Biochemist: The target is the molybdopterin synthase catalytic subunit from Bacillales.

Target sequence: MNCEITRDPIKIEEVYQKVVRREAGAVTTFIGTVRELTHGKKTLYLEYEAYEAMAVKKLEQIIAEMKERWPGVQAAISHRIGRLEISDIAVAIAVSSPHRPEAYEANRYAIERIKEIVPIWKKEHWEDGEEWIGNQQGTKEYADGKPEEADLNE

Starting minibinder sequence: DKESERLLRQLEQVAERLMKLMKQLNAIEAKGKKRSPADKKELKRLDDLFEKELNKFWEIQRKLKKRHPNFANFFDQNYDDPDGSYLLRRR

This is the structural model for those sequences.
Amino acid sequence: MNCEITRDPIKIEEVYQKVVRREAGAVTTFIGTVRELTHGKKTLYLEYEAYEAMAVKKLEQIIAEMKERWPGVQAAISHRIGRLEISDIAVAIAVSSPHRPEAYEANRYAIERIKEIVPIWKKEHWEDGEEWIGNQQGTKEYADGKPEEADLNE
Amino acid sequence: DKESERLLRQLEQVAERLMKLMKQLNAIEAKGKKRSPADKKELKRLDDLFEKELNKFWEIQRKLKKRHPNFANFFDQNYDDPDGSYLLRRR
Repeated sequence: MNCEITRDPIKIEEVYQKVVRREAGAVTTFIGTVRELTHGKKTLYLEYEAYEAMAVKKLEQIIAEMKERWPGVQAAISHRIGRLEISDIAVAIAVSSPHRPEAYEANRYAIERIKEIVPIWKKEHWEDGEEWIGNQQGTKEYADGKPEEADLNE
Repeated sequence: DKESERLLRQLEQVAERLMKLMKQLNAIEAKGKKRSPADKKELKRLDDLFEKELNKFWEIQRKLKKRHPNFANFFDQNYDDPDGSYLLRRR
């Protein structure tokens, strides 16, 4: 209800309106955008895939965790999947609360939990056409197909 | 080291199973109201299996992060990520 997985561009106003209420004097929003990676290679675009029903379930779990931990908050989360270009909005989180401390704290909690448990698979498309599975960070190629010990320790 | 390589192979195997299950689950979900009773039974079965495999994935990732603190989460997004984080990729 207050969360979605969508292939459409995220409409920030709609996410915000889901948490507006008379008792809330504070609303915080987090807007996550696709960042261009500059370490050696330029990302051209990202492709996100997910088990959508499970991803929605995990987002609902996060909202329930937030309401339990901060009983006075309301939250809404929209996460986009499919093809995203640099600077496209990948996620929007809105949190309302009577006063600002809880709105900040709960919003930070939400984004950290999304990164921990929401199963969204990332594929990066680089300027040289290389693909990568599993990690949304930059990629490294290994001459023998195995990571070096130094790479594992970074 | 050999333990880290074993864990990475296991992680890749679980990830491949998760991707296959994801495709099957999404296909059944796409039927919406056209789902048969057999579709609903299969959806429940595959969903339970997906969650079981996802729990395995979490456990392996947790072990890798203990051994390699900079090992990025499988589900890290390309927003608000720390520079230099990575998951070892398949060649």

All structures and effects on binding discussed here are computed, not measured.

What does Glu29Asp do in the binder's first helix?

Structural biologist: Glu29 only grazes target Tyr51 and Ala53, and the substitution is predicted to be neutral. The pose shifts, but aspartate keeps the charge and the same marginal contacts, so length probably matters little. The starting design remains the incumbent.

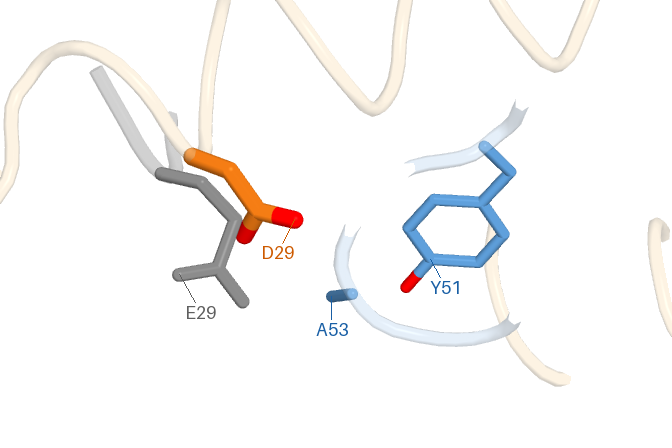
Binder Glu29Asp, with the old side chain in gray, the new one in orange, and target Tyr51 and Ala53 in blue. These views use one predicted model apiece and draw its polar contacts as dashes; a bond that most other predictions lack is treated as absent in the text.

Biochemist: What about Phe50Tyr together with Arg90Lys?

Structural biologist: Phe50, in the second helix, rests against target Tyr51 and Met54, while loop residue Arg90 has no stable partner. The pair is predicted to be beneficial and becomes the incumbent. Tyr50 keeps the packing and adds a hydrogen bond to target Trp121, whereas Lys90 merely brushes target Glu131. In the shifted pose, binder Phe74 also reaches target Ile133. The new hydroxyl is a plausible contributor, but neither substitution is isolated.

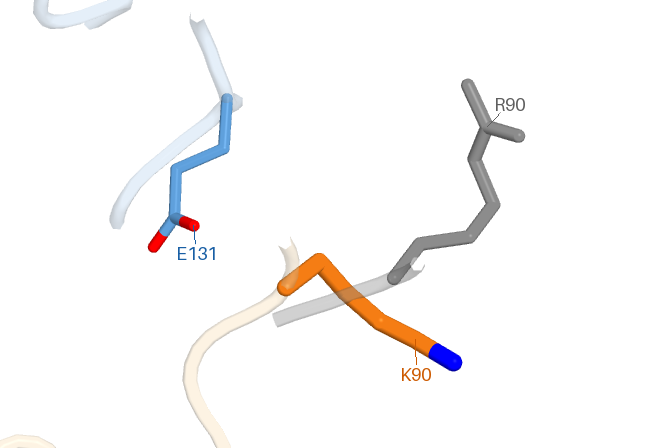
Binder Arg90Lys near target Glu131, with the old binder superimposed on the new pose.

Biochemist: And if Phe75Tyr and Ser85Thr are added?

Structural biologist: Loop residue Phe75 contacts target Pro119 and Trp121 and shares a backbone hydrogen bond with target Asn135. Ser85, in the third helix, skims target His39. This variant is predicted to be neutral, so the incumbent stays. Neither new residue holds a steady contact, and the salt bridge from binder Asp80 to target Lys115 disappears. The contacts don't explain why these losses cost so little.

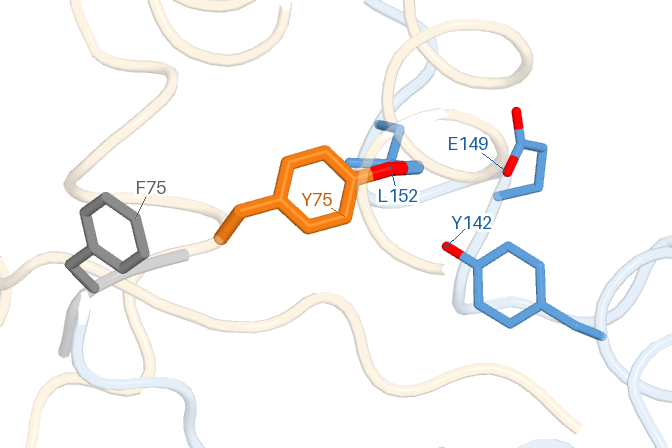
Binder Phe75Tyr with target Tyr142, Glu149 and Leu152, the old binder overlaid on the new pose.

Biochemist: How do Pro82Glu and Tyr86Ala fare?

Structural biologist: Pro82, in the loop, lightly touches target Arg35, as third-helix Tyr86 does target His39. Replacing both is predicted to be neutral, and neither change is kept. Glu82 and Ala86 make no lasting contact, though packing appears elsewhere, including binder Glu51 against target Met54. Both positions seem peripheral in this design.

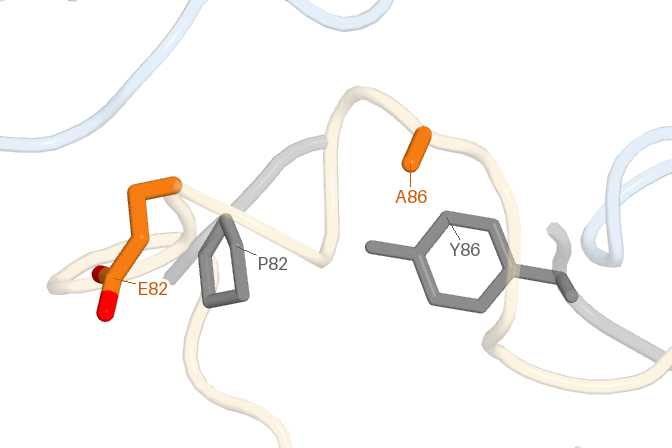
Binder Tyr86Ala and Pro82Glu, with the old binder overlaid on the new pose and no target residue near enough to draw.

Biochemist: What happens with Asp76Met alone?

Structural biologist: Asp76 sits in the loop and forms a salt bridge with target Lys122. The substitution is predicted to be beneficial, giving a new incumbent. Met76 lies against target Pro119, Ile120 and Trp121. As the pose adjusts, binder Phe75 and Gln77 gain backbone hydrogen bonds to target Lys122 and Ile120, respectively. A flexible, nonpolar side chain probably suits this hydrophobic stretch and helps the backbones pair, outweighing the lost salt bridge.

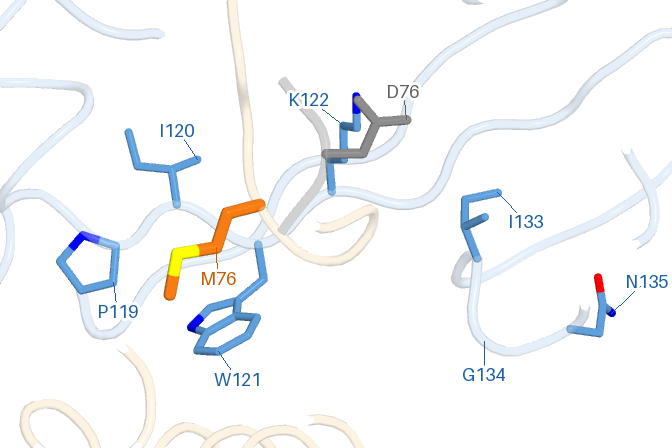
Binder Asp76Met beside target Pro119, Ile120, Trp121 and Lys122.

Biochemist: How about Trp58Asn combined with Phe75Tyr?

Structural biologist: Trp58, in the second helix, leans on target Glu116 and Ile117, while Phe75 now contacts target Trp121 and pairs with the Lys122 backbone. Together the substitutions are predicted to be beneficial, and both carry forward. Asn58 touches only Ile117, and Tyr75 preserves the phenylalanine's contacts. Binder Met22 gains packing against target Trp121, and binder Glu51 a salt bridge to target Lys57. Removing the bulky indole may let the helices settle differently, though the credit can't be divided.

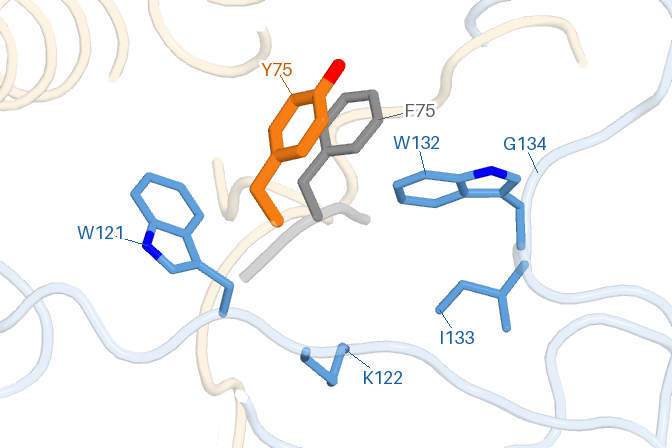
Binder Phe75Tyr near target Trp121, Lys122, Trp132 and Ile133.

Biochemist: What do Met19Gln and Leu54Ala do?

Structural biologist: First-helix Met19 contacts target Trp121, and second-helix Leu54 contacts target Lys58 and Pro119. This combination is predicted to be strongly deleterious and is dropped. No reliable pose emerges, so the new contacts are unknown. Making one side chain polar and truncating the other probably strips hydrophobic cover from around Pro119 and Trp121, but either could dominate.

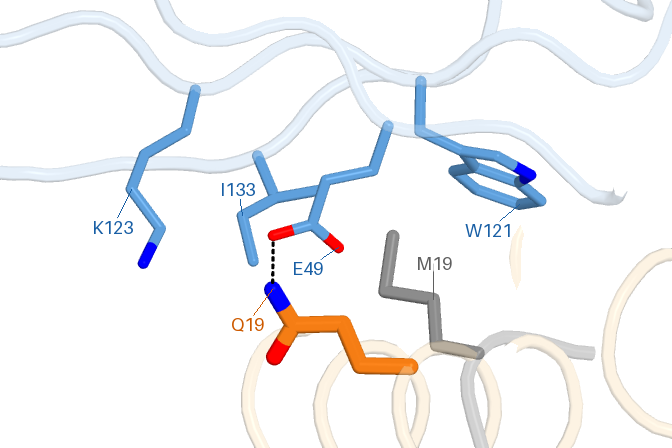
Binder Met19Gln with target Glu49, Trp121, Lys123 and Ile133.

Biochemist: And Leu25Tyr?

Structural biologist: Leu25, in the first helix, sits against target Tyr51. Tyrosine here is predicted to be strongly deleterious, leaving the incumbent in place. The binder can't be placed with confidence. My inference is that the space beside Tyr51 accommodates leucine but not a longer, rigid ring with a polar tip.

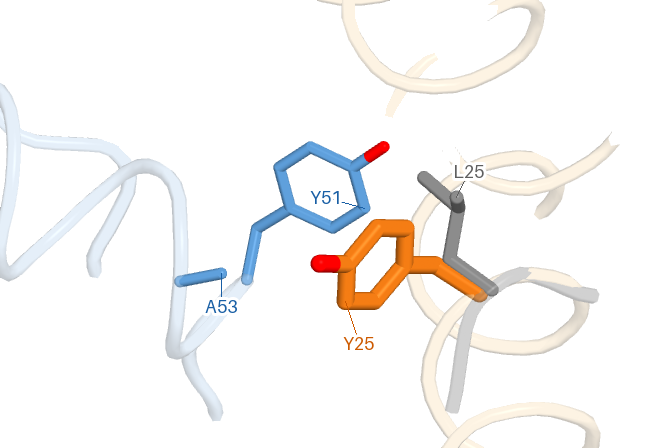
Binder Leu25Tyr beside target Tyr51 and Ala53.

Biochemist: What comes of Phe74Pro with Asp83Asn?

Structural biologist: Loop residue Phe74 lies against target Trp132 and Ile133, and third-helix Asp83 forms a salt bridge with target Arg35. The net effect is predicted to be neutral, so neither is retained. Asn83 loses the bridge, while Pro74 trades the aromatic packing for a backbone hydrogen bond with target Gly134. Binder Gln77 also picks up target Tyr48. Gains and losses may roughly cancel.

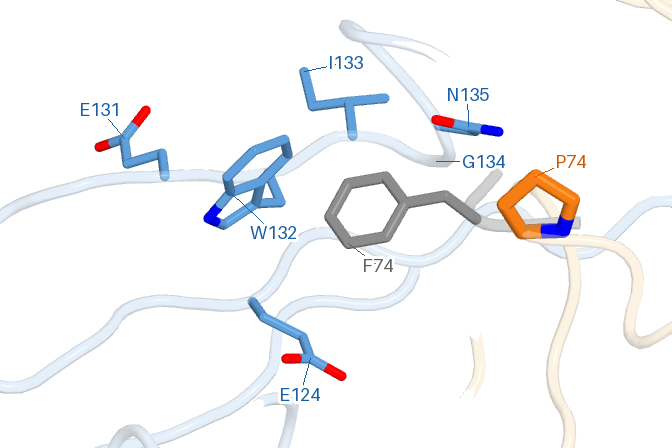
Binder Phe74Pro near target Trp132, Ile133 and Gly134.

Biochemist: What about Arg91Leu, at the binder's C-terminus?

Structural biologist: Arg91 has no persistent contact with the target. The change is predicted to be neutral, and the incumbent stands. Leu91 finds no partner either, and binder Phe74 slips off target Ile133. The terminal side chain probably contributes little to the interface.

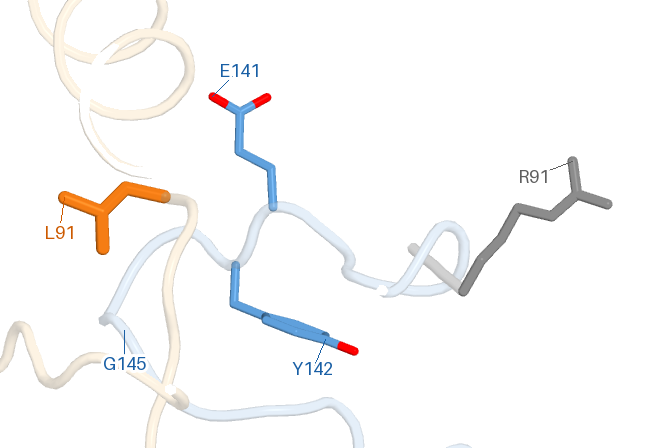
Binder Arg91Leu with target Glu141, Tyr142 and Gly145, the old binder superimposed on the new pose.

Biochemist: How does Asp47Trp with Phe74Leu compare?

Structural biologist: Asp47, in the second helix, touches target Tyr51 and hydrogen-bonds to it, while Phe74 contacts target Trp132 and Ile133. Predicted to be strongly deleterious, this variant is set aside. Trp47 contacts target Tyr51 and Met54 without that hydrogen bond, and Leu74 only grazes the target. Binder Gln77 also loses its hydrogen bonds to the backbone of target Val118 and Ile120. Added bulk at 47 may displace the binder, or the smaller residue at 74 may loosen the loop.

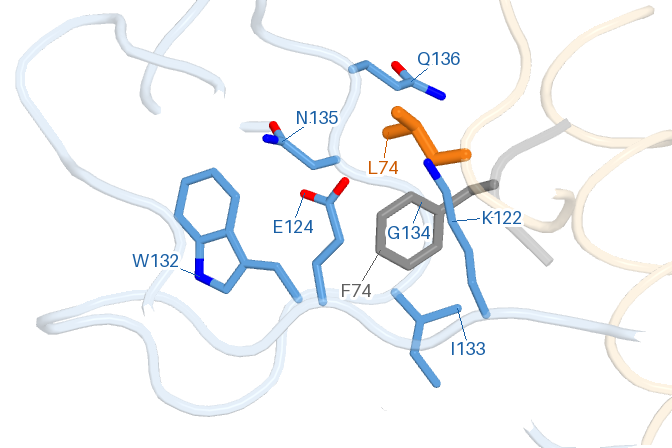
Binder Phe74Leu among target Lys122, Trp132, Ile133, Gly134 and Gln136.

Biochemist: And Asn26Phe with Tyr86Leu?

Structural biologist: First-helix Asn26 hydrogen-bonds to the backbone of target Ala50, and Tyr86 now rests on target Tyr142. The pair is predicted to be strongly deleterious, so the incumbent is unchanged. There is no trustworthy pose to inspect. A phenylalanine side chain cannot make the asparagine's hydrogen bond, and the earlier tolerance of alanine at 86 points toward position 26, although that was in a different background.

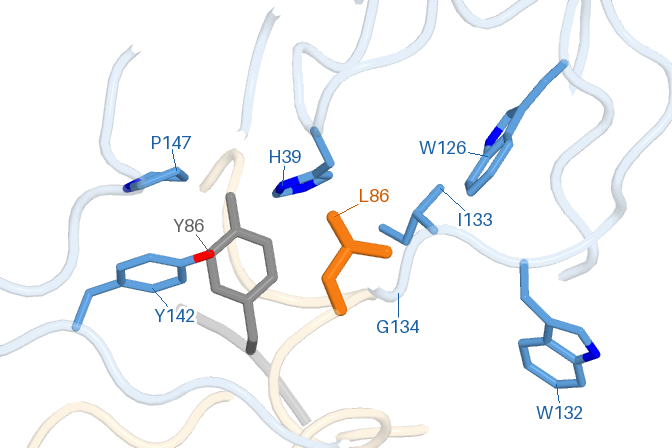
Binder Tyr86Leu near target His39, Trp126 and Tyr142, with the variant overlaid on the earlier design's pose.

Biochemist: What is the effect of Met22Val plus Phe74Lys?

Structural biologist: From the first helix, Met22 spans target Glu49, Ala50, Tyr51 and Trp121, while Phe74 still contacts target Trp132 and Ile133. These substitutions are predicted to be deleterious and are not kept. The binder adopts a different pose, with Val22 reaching only Ala50 and Tyr51, and Lys74 skimming target Lys122 and Gln136. Valine is probably too short to bridge the same surface, though lost packing at 74 may also count.

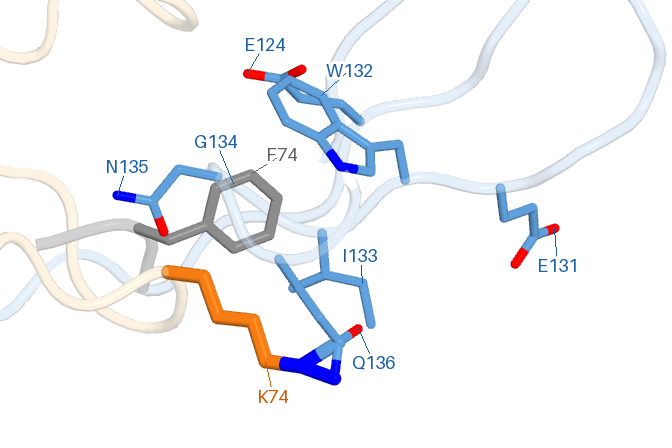
Binder Phe74Lys near target Trp132, Ile133 and Gln136.

Biochemist: What if Phe74Pro is paired with Tyr79Trp?

Structural biologist: Phe74 has those same partners. Loop residue Tyr79 contacts target His79, Ala90, Val91 and Ile111, and hydrogen-bonds to the histidine. This variant is predicted to be beneficial and takes over as incumbent. Trp79 retains those interactions and extends to target Phe30, Gly32, Ile114 and Lys115, while Pro74 makes only glancing contacts. The larger ring probably fills this mostly hydrophobic pocket better. Proline's earlier appearance in a neutral variant supports that reading without isolating it.

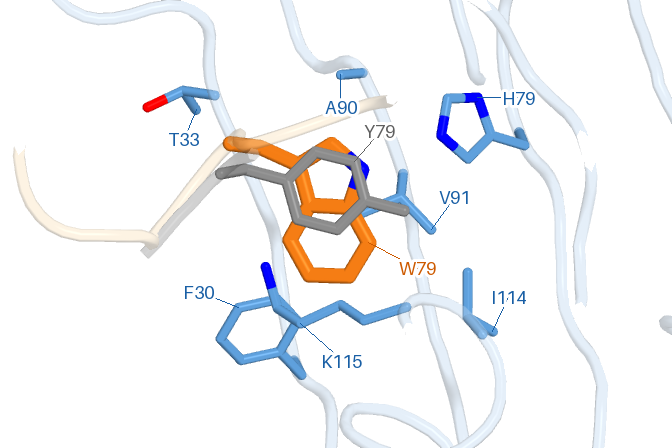
Binder Tyr79Trp among target Phe30, His79, Ala90, Val91, Ile114 and Lys115.

Biochemist: What does Asn58Ile do?

Structural biologist: Asn58, in the second helix, touches target Ile117. Isoleucine is predicted to be beneficial and is kept. It contacts the same residue, and a branched hydrocarbon probably matches that nonpolar neighbor better than an amide does. Elsewhere, binder Asn78 gains a hydrogen bond to target Lys122, while binder Gln61 loses one to the backbone of target Lys115 and binder Trp79 loses contact with target Ile111.

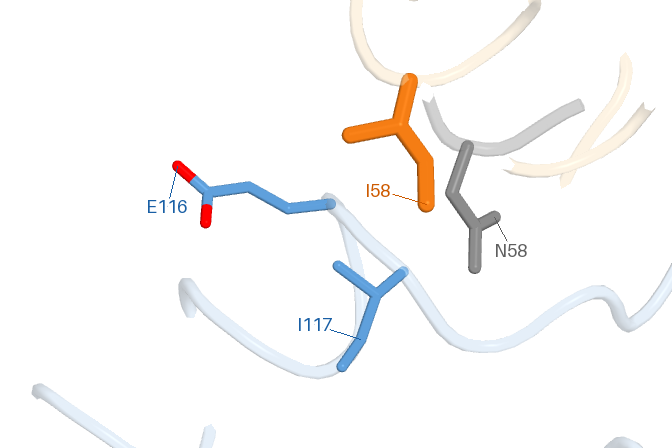
Binder Asn58Ile beside target Glu116 and Ile117.

Biochemist: Which design is best overall?

Structural biologist: The one this last substitution produces. Relative to the start, it carries Phe50Tyr, Trp58Ile, Phe74Pro, Phe75Tyr, Asp76Met, Tyr79Trp and Arg90Lys. Together they are predicted to be strongly beneficial, and the interface is modelled with confidence.

Final sequence: DKESERLLRQLEQVAERLMKLMKQLNAIEAKGKKRSPADKKELKRLDDLYEKELNKFIEIQRKLKKRHPNFANPYMQNWDDPDGSYLLRKR

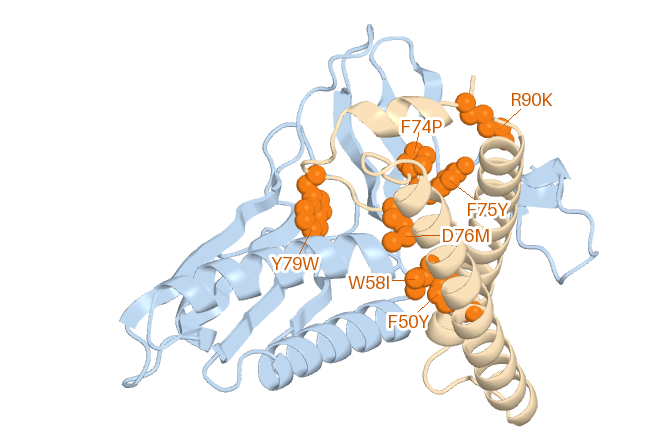
The whole final complex, with the target in pale blue, the binder in pale orange, and side chains that differ from the start as orange spheres.

Biochemist: So what does this target want from a binder?

Structural biologist: The predictions favor helices that fit closely around target Tyr51, Met54, Pro119 and Trp121. Binder Met19, Met22, Leu25 and Leu54 supply nonpolar packing, while Asn26, Asp47 and Tyr50 supply hydrogen bonds, although most of that evidence comes from paired substitutions. At position 58, isoleucine is preferred over asparagine against target Ile117.

In the binder's loop, they favor a hydrophobic residue at 76, backbone pairing from 75 and 77 to target Lys122 and Ile120, and a large aromatic at 79 that can hydrogen-bond to target His79. Acidic binder residues at 51, 80 and 81 meet target lysines in the final model, while positions 82, 83, 85 and 91 appear more forgiving.

They argue against tyrosine at 25 and, less directly, against bulky aromatics replacing the hydrogen-bonding residues at 26 and 47, or shorter or more polar side chains at 19, 22 and 54.